Engineer: The target is the Mg chelatase subunit ChlI, from Bacteria candidate phyla.

Target sequence: MPAKIFSAAINGLWARPVEVEVDLSPGLHSFNIVGLPDKAVEESKERVSAAIKNSGATPPGRKNKRLTVNLAPADLKKQGPAYDLPIALGYLLASGQTNFDANGKIFVGELALDGSLRPVKGVIAIGLMAKENGFKTVIVPKINTADGSHRRGELKPTFTAP

Starting minibinder: GPPSYEIIRDPRSGVIIVEAEDPDDAAEALAQAVAEEEEAEDEEPYTLGLMALIERLQVPPSERRIVERADGRYVYSPDGRLLGRISQ

Analyst: Every structure and effect on binding here is a computed prediction, not a measurement.

Engineer: The first substitution in the binder is L30M. Leu30, in helix 1, rests against the target's Gly127 and Val138.

Analyst: The variant is expected to be a stronger binder and becomes the baseline. Met30 keeps both contacts and adds the target's Val123, though binder Ala27 loses Gly127. A longer, flexible side chain probably fits this hydrophobic patch better.

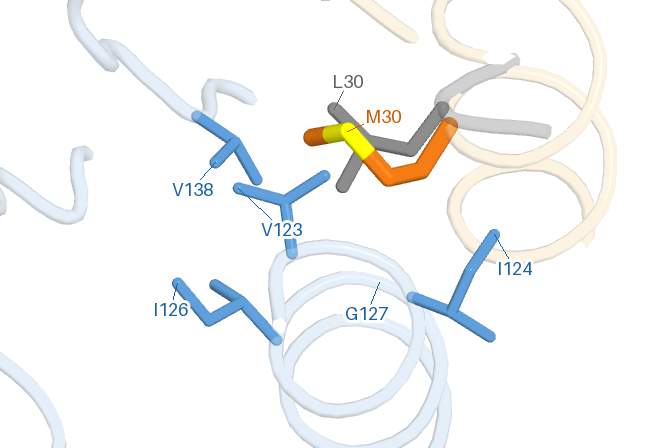
L30M near the target's Val123, Gly127 and Val138, with the old side chain gray, the new one orange and target residues blue. Each close-up shows one of several predicted models, with close polar atoms joined by dashes; the discussion ignores those that don't recur across predictions.

Engineer: What about E21L, where a loop glutamate grazes the target's Lys136?

Analyst: It scores below the baseline. Leu21 also only brushes Lys136, so it may give up a favorable charge without burying much in return.

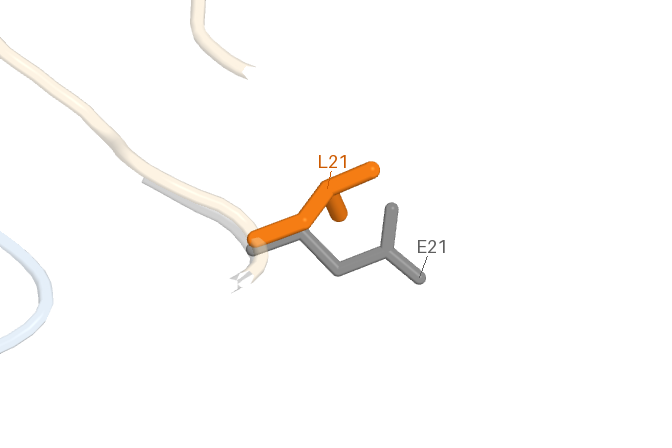
E21L, with no target residue close enough to draw.

Engineer: Gln58, in helix 2, hydrogen-bonds to the target's Thr98. What does Q58E do?

Analyst: It is predicted to be neutral and is not kept. Glutamate, similar in shape, preserves the hydrogen bond.

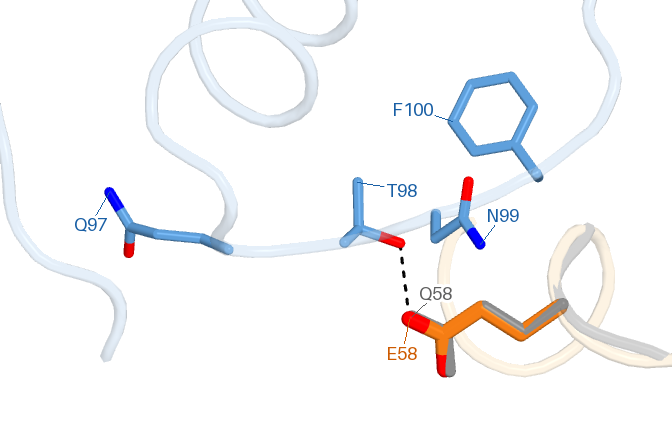
Q58E beside target residues Gln97 to Phe100.

Engineer: V34R replaces a helix 1 valine lying against the target's Ile124 and Ile143.

Analyst: It scores level with the baseline, so valine stays. Arg34 retains both contacts, reaches the target's Val123, hydrogen-bonds to the Thr145 backbone and forms a salt bridge with Asp147. The cost of immobilizing and desolvating arginine may offset those gains.

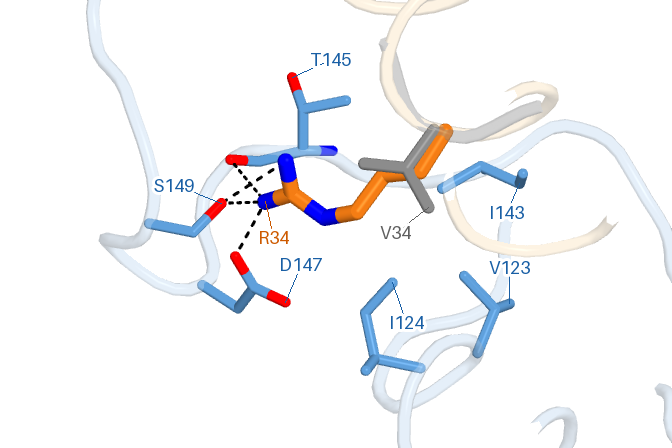
V34R with the target's Ile124, Ile143, Thr145 and Asp147.

Engineer: And M30F? Met30 touches the target's Val123, Gly127 and Val138.

Analyst: That variant is expected to be a weaker binder. Phe30 adds the target's Ile124 and Val140, but binder Ala27 loses Leu128 and binder Val34 loses Ile143. The rigid ring probably disturbs the seating of helix 1.

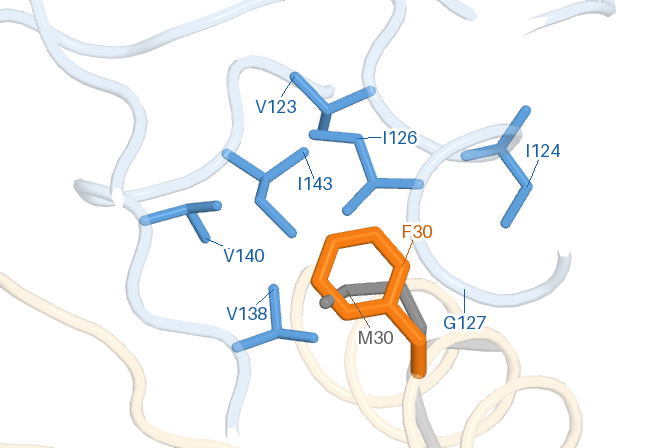
M30F among the target's Val123, Ile124, Gly127, Val138 and Val140.

Engineer: Next come A33G and L50E together. Ala33, in helix 1, skims the target's Ile143. Leu50, in helix 2, contacts the target's Ala88 and makes a backbone hydrogen bond with Gly115.

Analyst: The pair is predicted to be strongly deleterious. No reliable binding arrangement emerges, so new contacts are unknown. Glutamate may be buried in hydrophobic surroundings, and glycine may loosen its helix, but the effects cannot be separated.

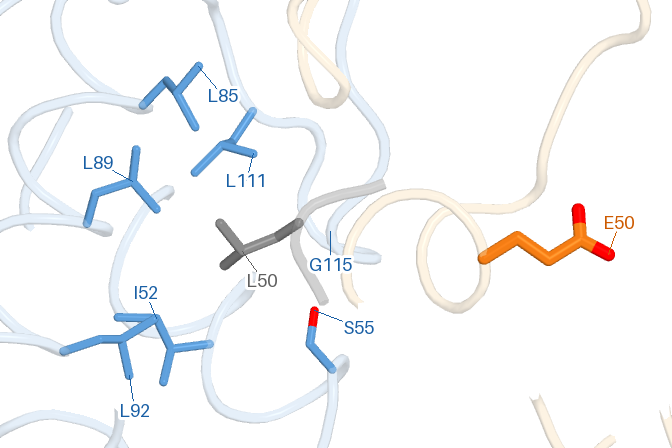
L50E, overlaid on the baseline's pose, near the target's Ile52, Leu85, Leu111 and Gly115.

Engineer: Pro23, in helix 1, sits against the target's Gly134, Phe135 and Lys136. How does P23E fare?

Analyst: It scores below the baseline. Glu23 keeps only Gly134, suggesting that proline's compact ring suits this loop better.

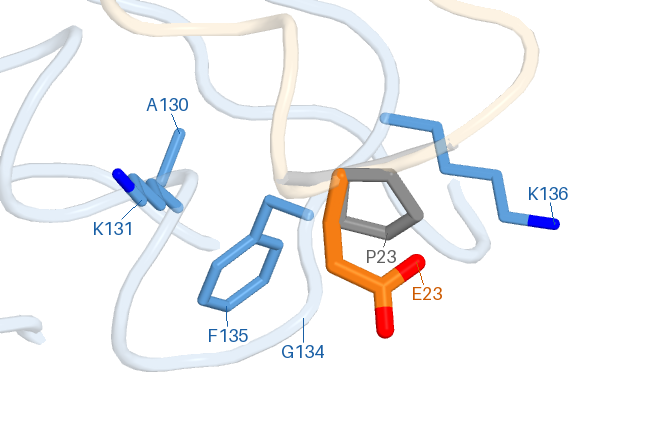
P23E by the target's Gly134, Phe135 and Lys136.

Engineer: What of V18A with E39R? Val18, in strand 2, pairs its backbone with the target's Val138, while Glu39, in helix 1, hardly reaches the target's Lys156.

Analyst: A much weaker binder is expected. Ala18 preserves the pairing, Arg39 finds no lasting partner, and new contacts appear elsewhere, so the contacts leave the drop unexplained. Alanine's lower preference for strands could contribute.

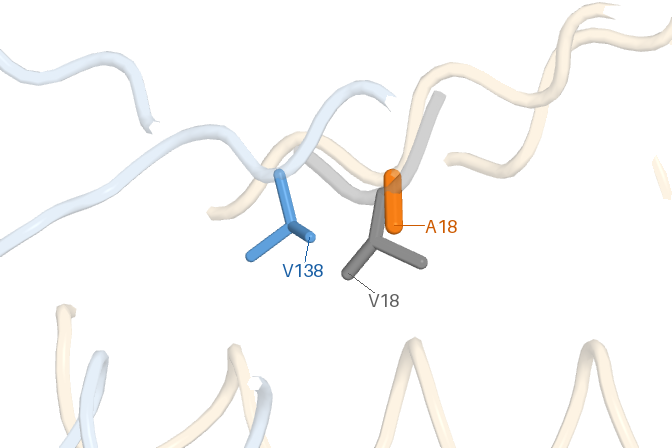
V18A opposite the target's Val138.

Engineer: Another variant combines I16L and D24P. Ile16, in strand 2, pairs with the target's Val140 and touches Lys142 and Ile143. Asp24, in helix 1, brushes the target's Lys131.

Analyst: It scores far below the baseline. Leu16 keeps the pairing but trades Lys142 for side-chain contact with Val140, and Pro24 leans on Lys131. Binder Pro23 and Ala26 lose the target's Phe135 and Ala130, respectively. A second proline might distort the helix, or leucine might suit the strand less well.

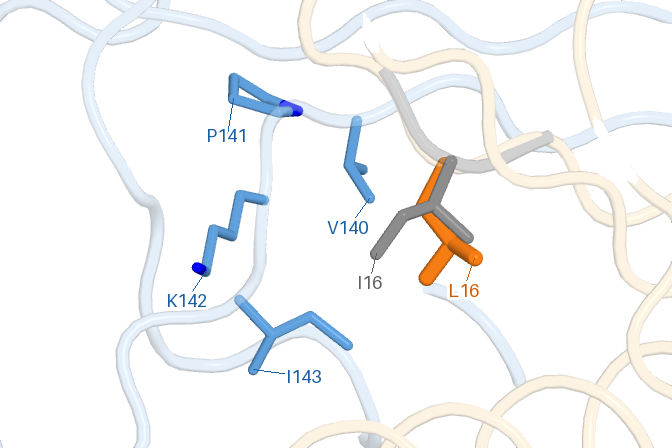
I16L beside target residues Val140 to Ile143.

Engineer: How about A20L plus P23M? Ala20, in strand 2, makes a backbone hydrogen bond with the target's Lys136, and Pro23 covers the target's Gly134 to Lys136.

Analyst: Together they are predicted to be deleterious. Leu20 adds packing against Lys136, and Met23 extends to the target's Ala130 and Lys131, but binder Ala26 and Ala27 lose those two contacts. Either bulkier side chain could be displacing helix 1.

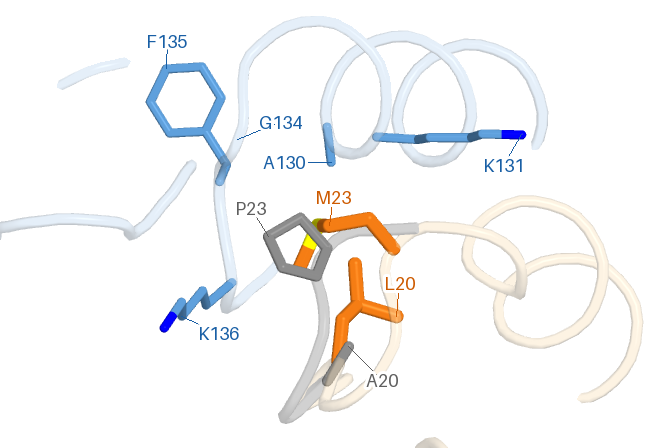
A20L and P23M near the target's Ala130, Lys131 and Gly134 to Lys136.

Engineer: S13T alters a loop serine that just reaches the target's Leu117.

Analyst: This variant is expected to be a far weaker binder. Thr13 has no persistent contact, and binder Val15 loses the target's Ile139 and Val140. Branching might strain the turn into strand 2, though a neighboring shift alone hardly explains so large a drop.

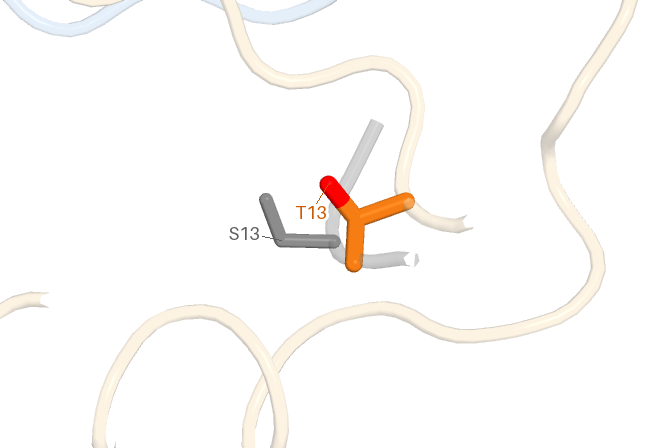
S13T, with no target residue within drawing range.

Engineer: Ile17, in strand 2, lies against the target's Ile139. What happens with I17T?

Analyst: The prediction is neutral, and the baseline stands. Threonine, branched like isoleucine, still touches Ile139. Binder Val15 again loses the target's Ile139 and Val140, so that loss need not be costly.

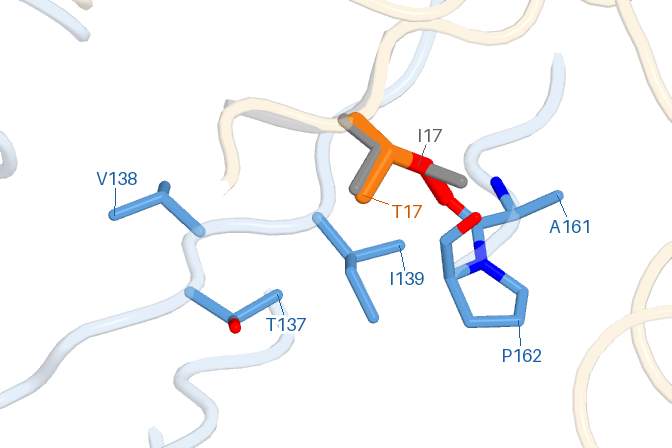
I17T alongside the target's Thr137, Val138 and Ile139.

Engineer: Now take L48E with M51S. Loop residue Leu48 grazes the target's Gly115, and Met51, in helix 2, rests on the target's Ser55.

Analyst: The pair scores far above the baseline and is carried forward. Glu48 has no stable contact, Ser51 only skims Ser55, and binder Glu19 and Ile54 lose the target's Thr137 and Leu89, respectively. Contacts do not explain the gain. Polar residues may suit these peripheral positions, but neither substitution can be credited alone.

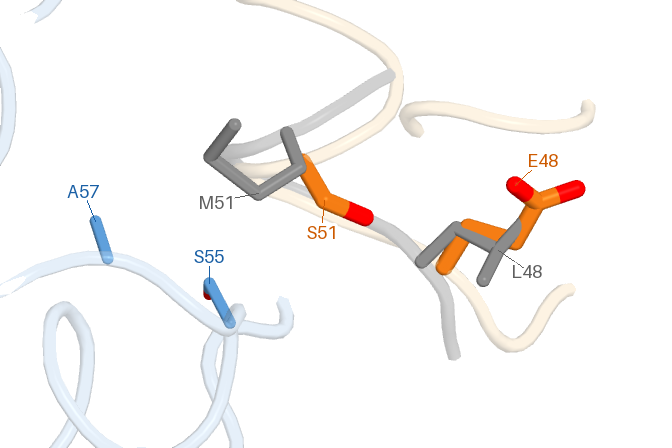
L48E and M51S, with the target's Ser55 and Ala57.

Engineer: L53Y changes a helix 2 leucine that touches the target's Leu85.

Analyst: It is predicted to be highly deleterious. Tyr53 additionally reaches the target's Leu89, Phe107, Leu117, Ile139 and Val140, and hydrogen-bonds to the Ile139 backbone. Binder Val15 and Ala27 lose contacts. Despite its many neighbors, the ring may crowd this hydrophobic pocket.

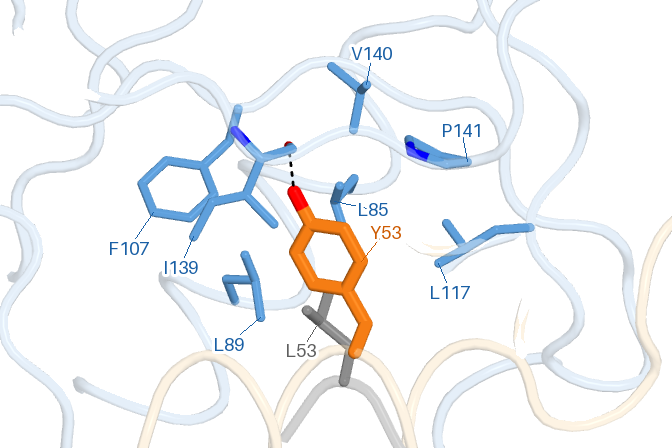
L53Y among the target's Leu85, Leu89, Phe107, Leu117 and Ile139.

Engineer: What does I17T do with Glu48 and Ser51 present? Ile17 still contacts the target's Ile139.

Analyst: Here it is predicted to be beneficial and joins the baseline. Thr17 keeps Ile139, and binder Val15 loses its contacts as before. This time binder Leu53 gains the target's Ile139, and binder Glu37 forms a salt bridge with the target's Lys142. The smaller residue may let the interface settle, but its benefit seems to depend on the surrounding sequence.

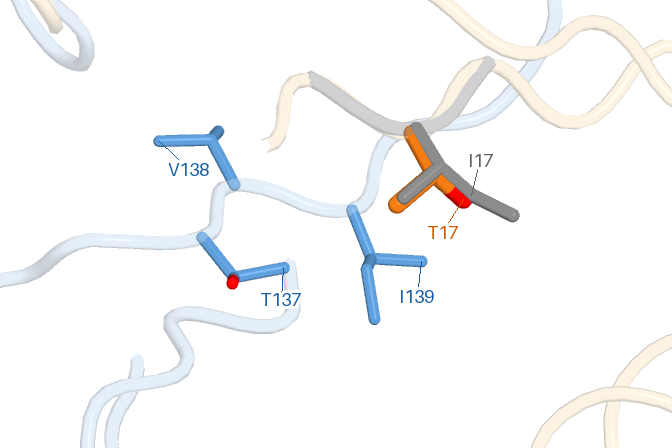
I17T next to target residues Thr137 to Ile139.

Engineer: And P45V, at a loop proline with no consistent target contact?

Analyst: It scores below the baseline. Val45 also stays clear, while binder Glu37 swaps its salt bridge with the target's Lys142 for a hydrogen bond to the Ile143 backbone. Proline may help by stiffening the loop between the helices.

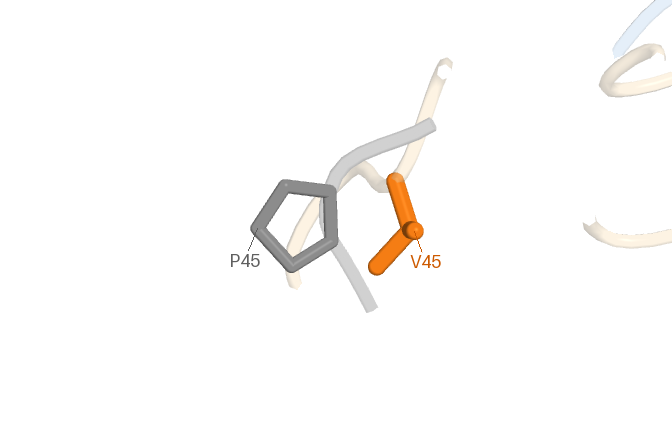
P45V, with no target residue near enough to show.

Engineer: Consider I16Y with A27Q. Ile16 pairs with the target's Val140 and touches Ile143, while Ala27, in helix 1, meets the target's Leu128 and Lys131.

Analyst: The variant is expected to be a much weaker binder. Tyr16 keeps the pairing but loses Ile143, and Gln27 retains only Leu128. Either larger residue may fit poorly.

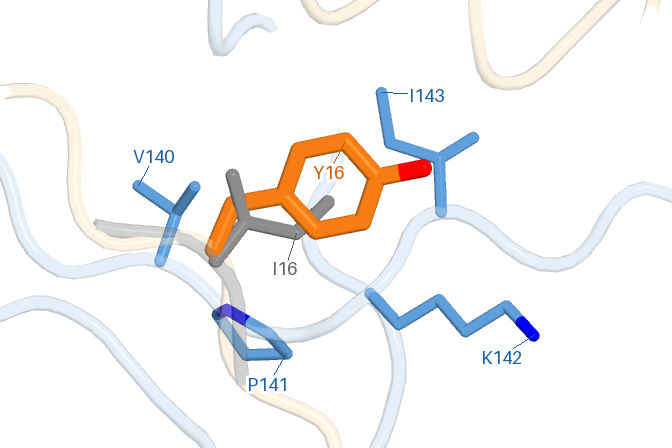
I16Y near the target's Val140, Lys142 and Ile143.

Engineer: Which design is best overall?

Analyst: The one carrying I17T, L30M, L48E and M51S, which scores far above the start and has a confidently predicted interface.

Final sequence: GPPSYEIIRDPRSGVITVEAEDPDDAAEAMAQAVAEEEEAEDEEPYTEGLSALIERLQVPPSERRIVERADGRYVYSPDGRLLGRISQ

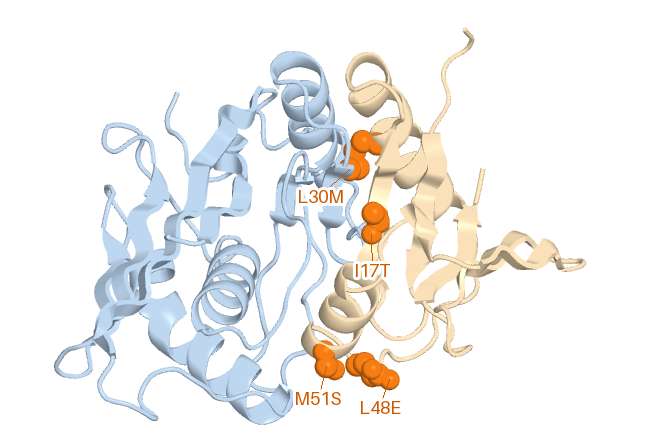
The final complex, with the target pale blue, the binder pale orange and side chains differing from the start as orange spheres.

Engineer: What does this target want from a binder?

Analyst: The predictions favor a strand flanked by two helices. Binder Gly14, Ile16, Val18 and Ala20 pair their backbones with the target's Lys142, Val140, Val138 and Lys136. Branched side chains appear suitable at 16 to 18, with threonine preferred at 17 in the final setting.

In helix 1, they favor compact Pro23 and Ala27, flexible Met30 against the target's Val123, Gly127 and Val138, and Glu37 and Glu38 opposite the target's Lys142 and Arg151. In helix 2, hydrophobic Leu50, Leu53, Ile54 and Leu57 cover the target's leucine-rich surface, while glutamine or glutamate at 58 hydrogen-bonds to its Thr98. Polar Glu48 and Ser51 are favored as a pair.

The predictions disfavor aromatic rings at binder positions 30 and 53, the tested replacements of Ser13, Glu21, Pro23 and Pro45, and probably a charge at 50. Extra contacts alone do not mean stronger predicted binding.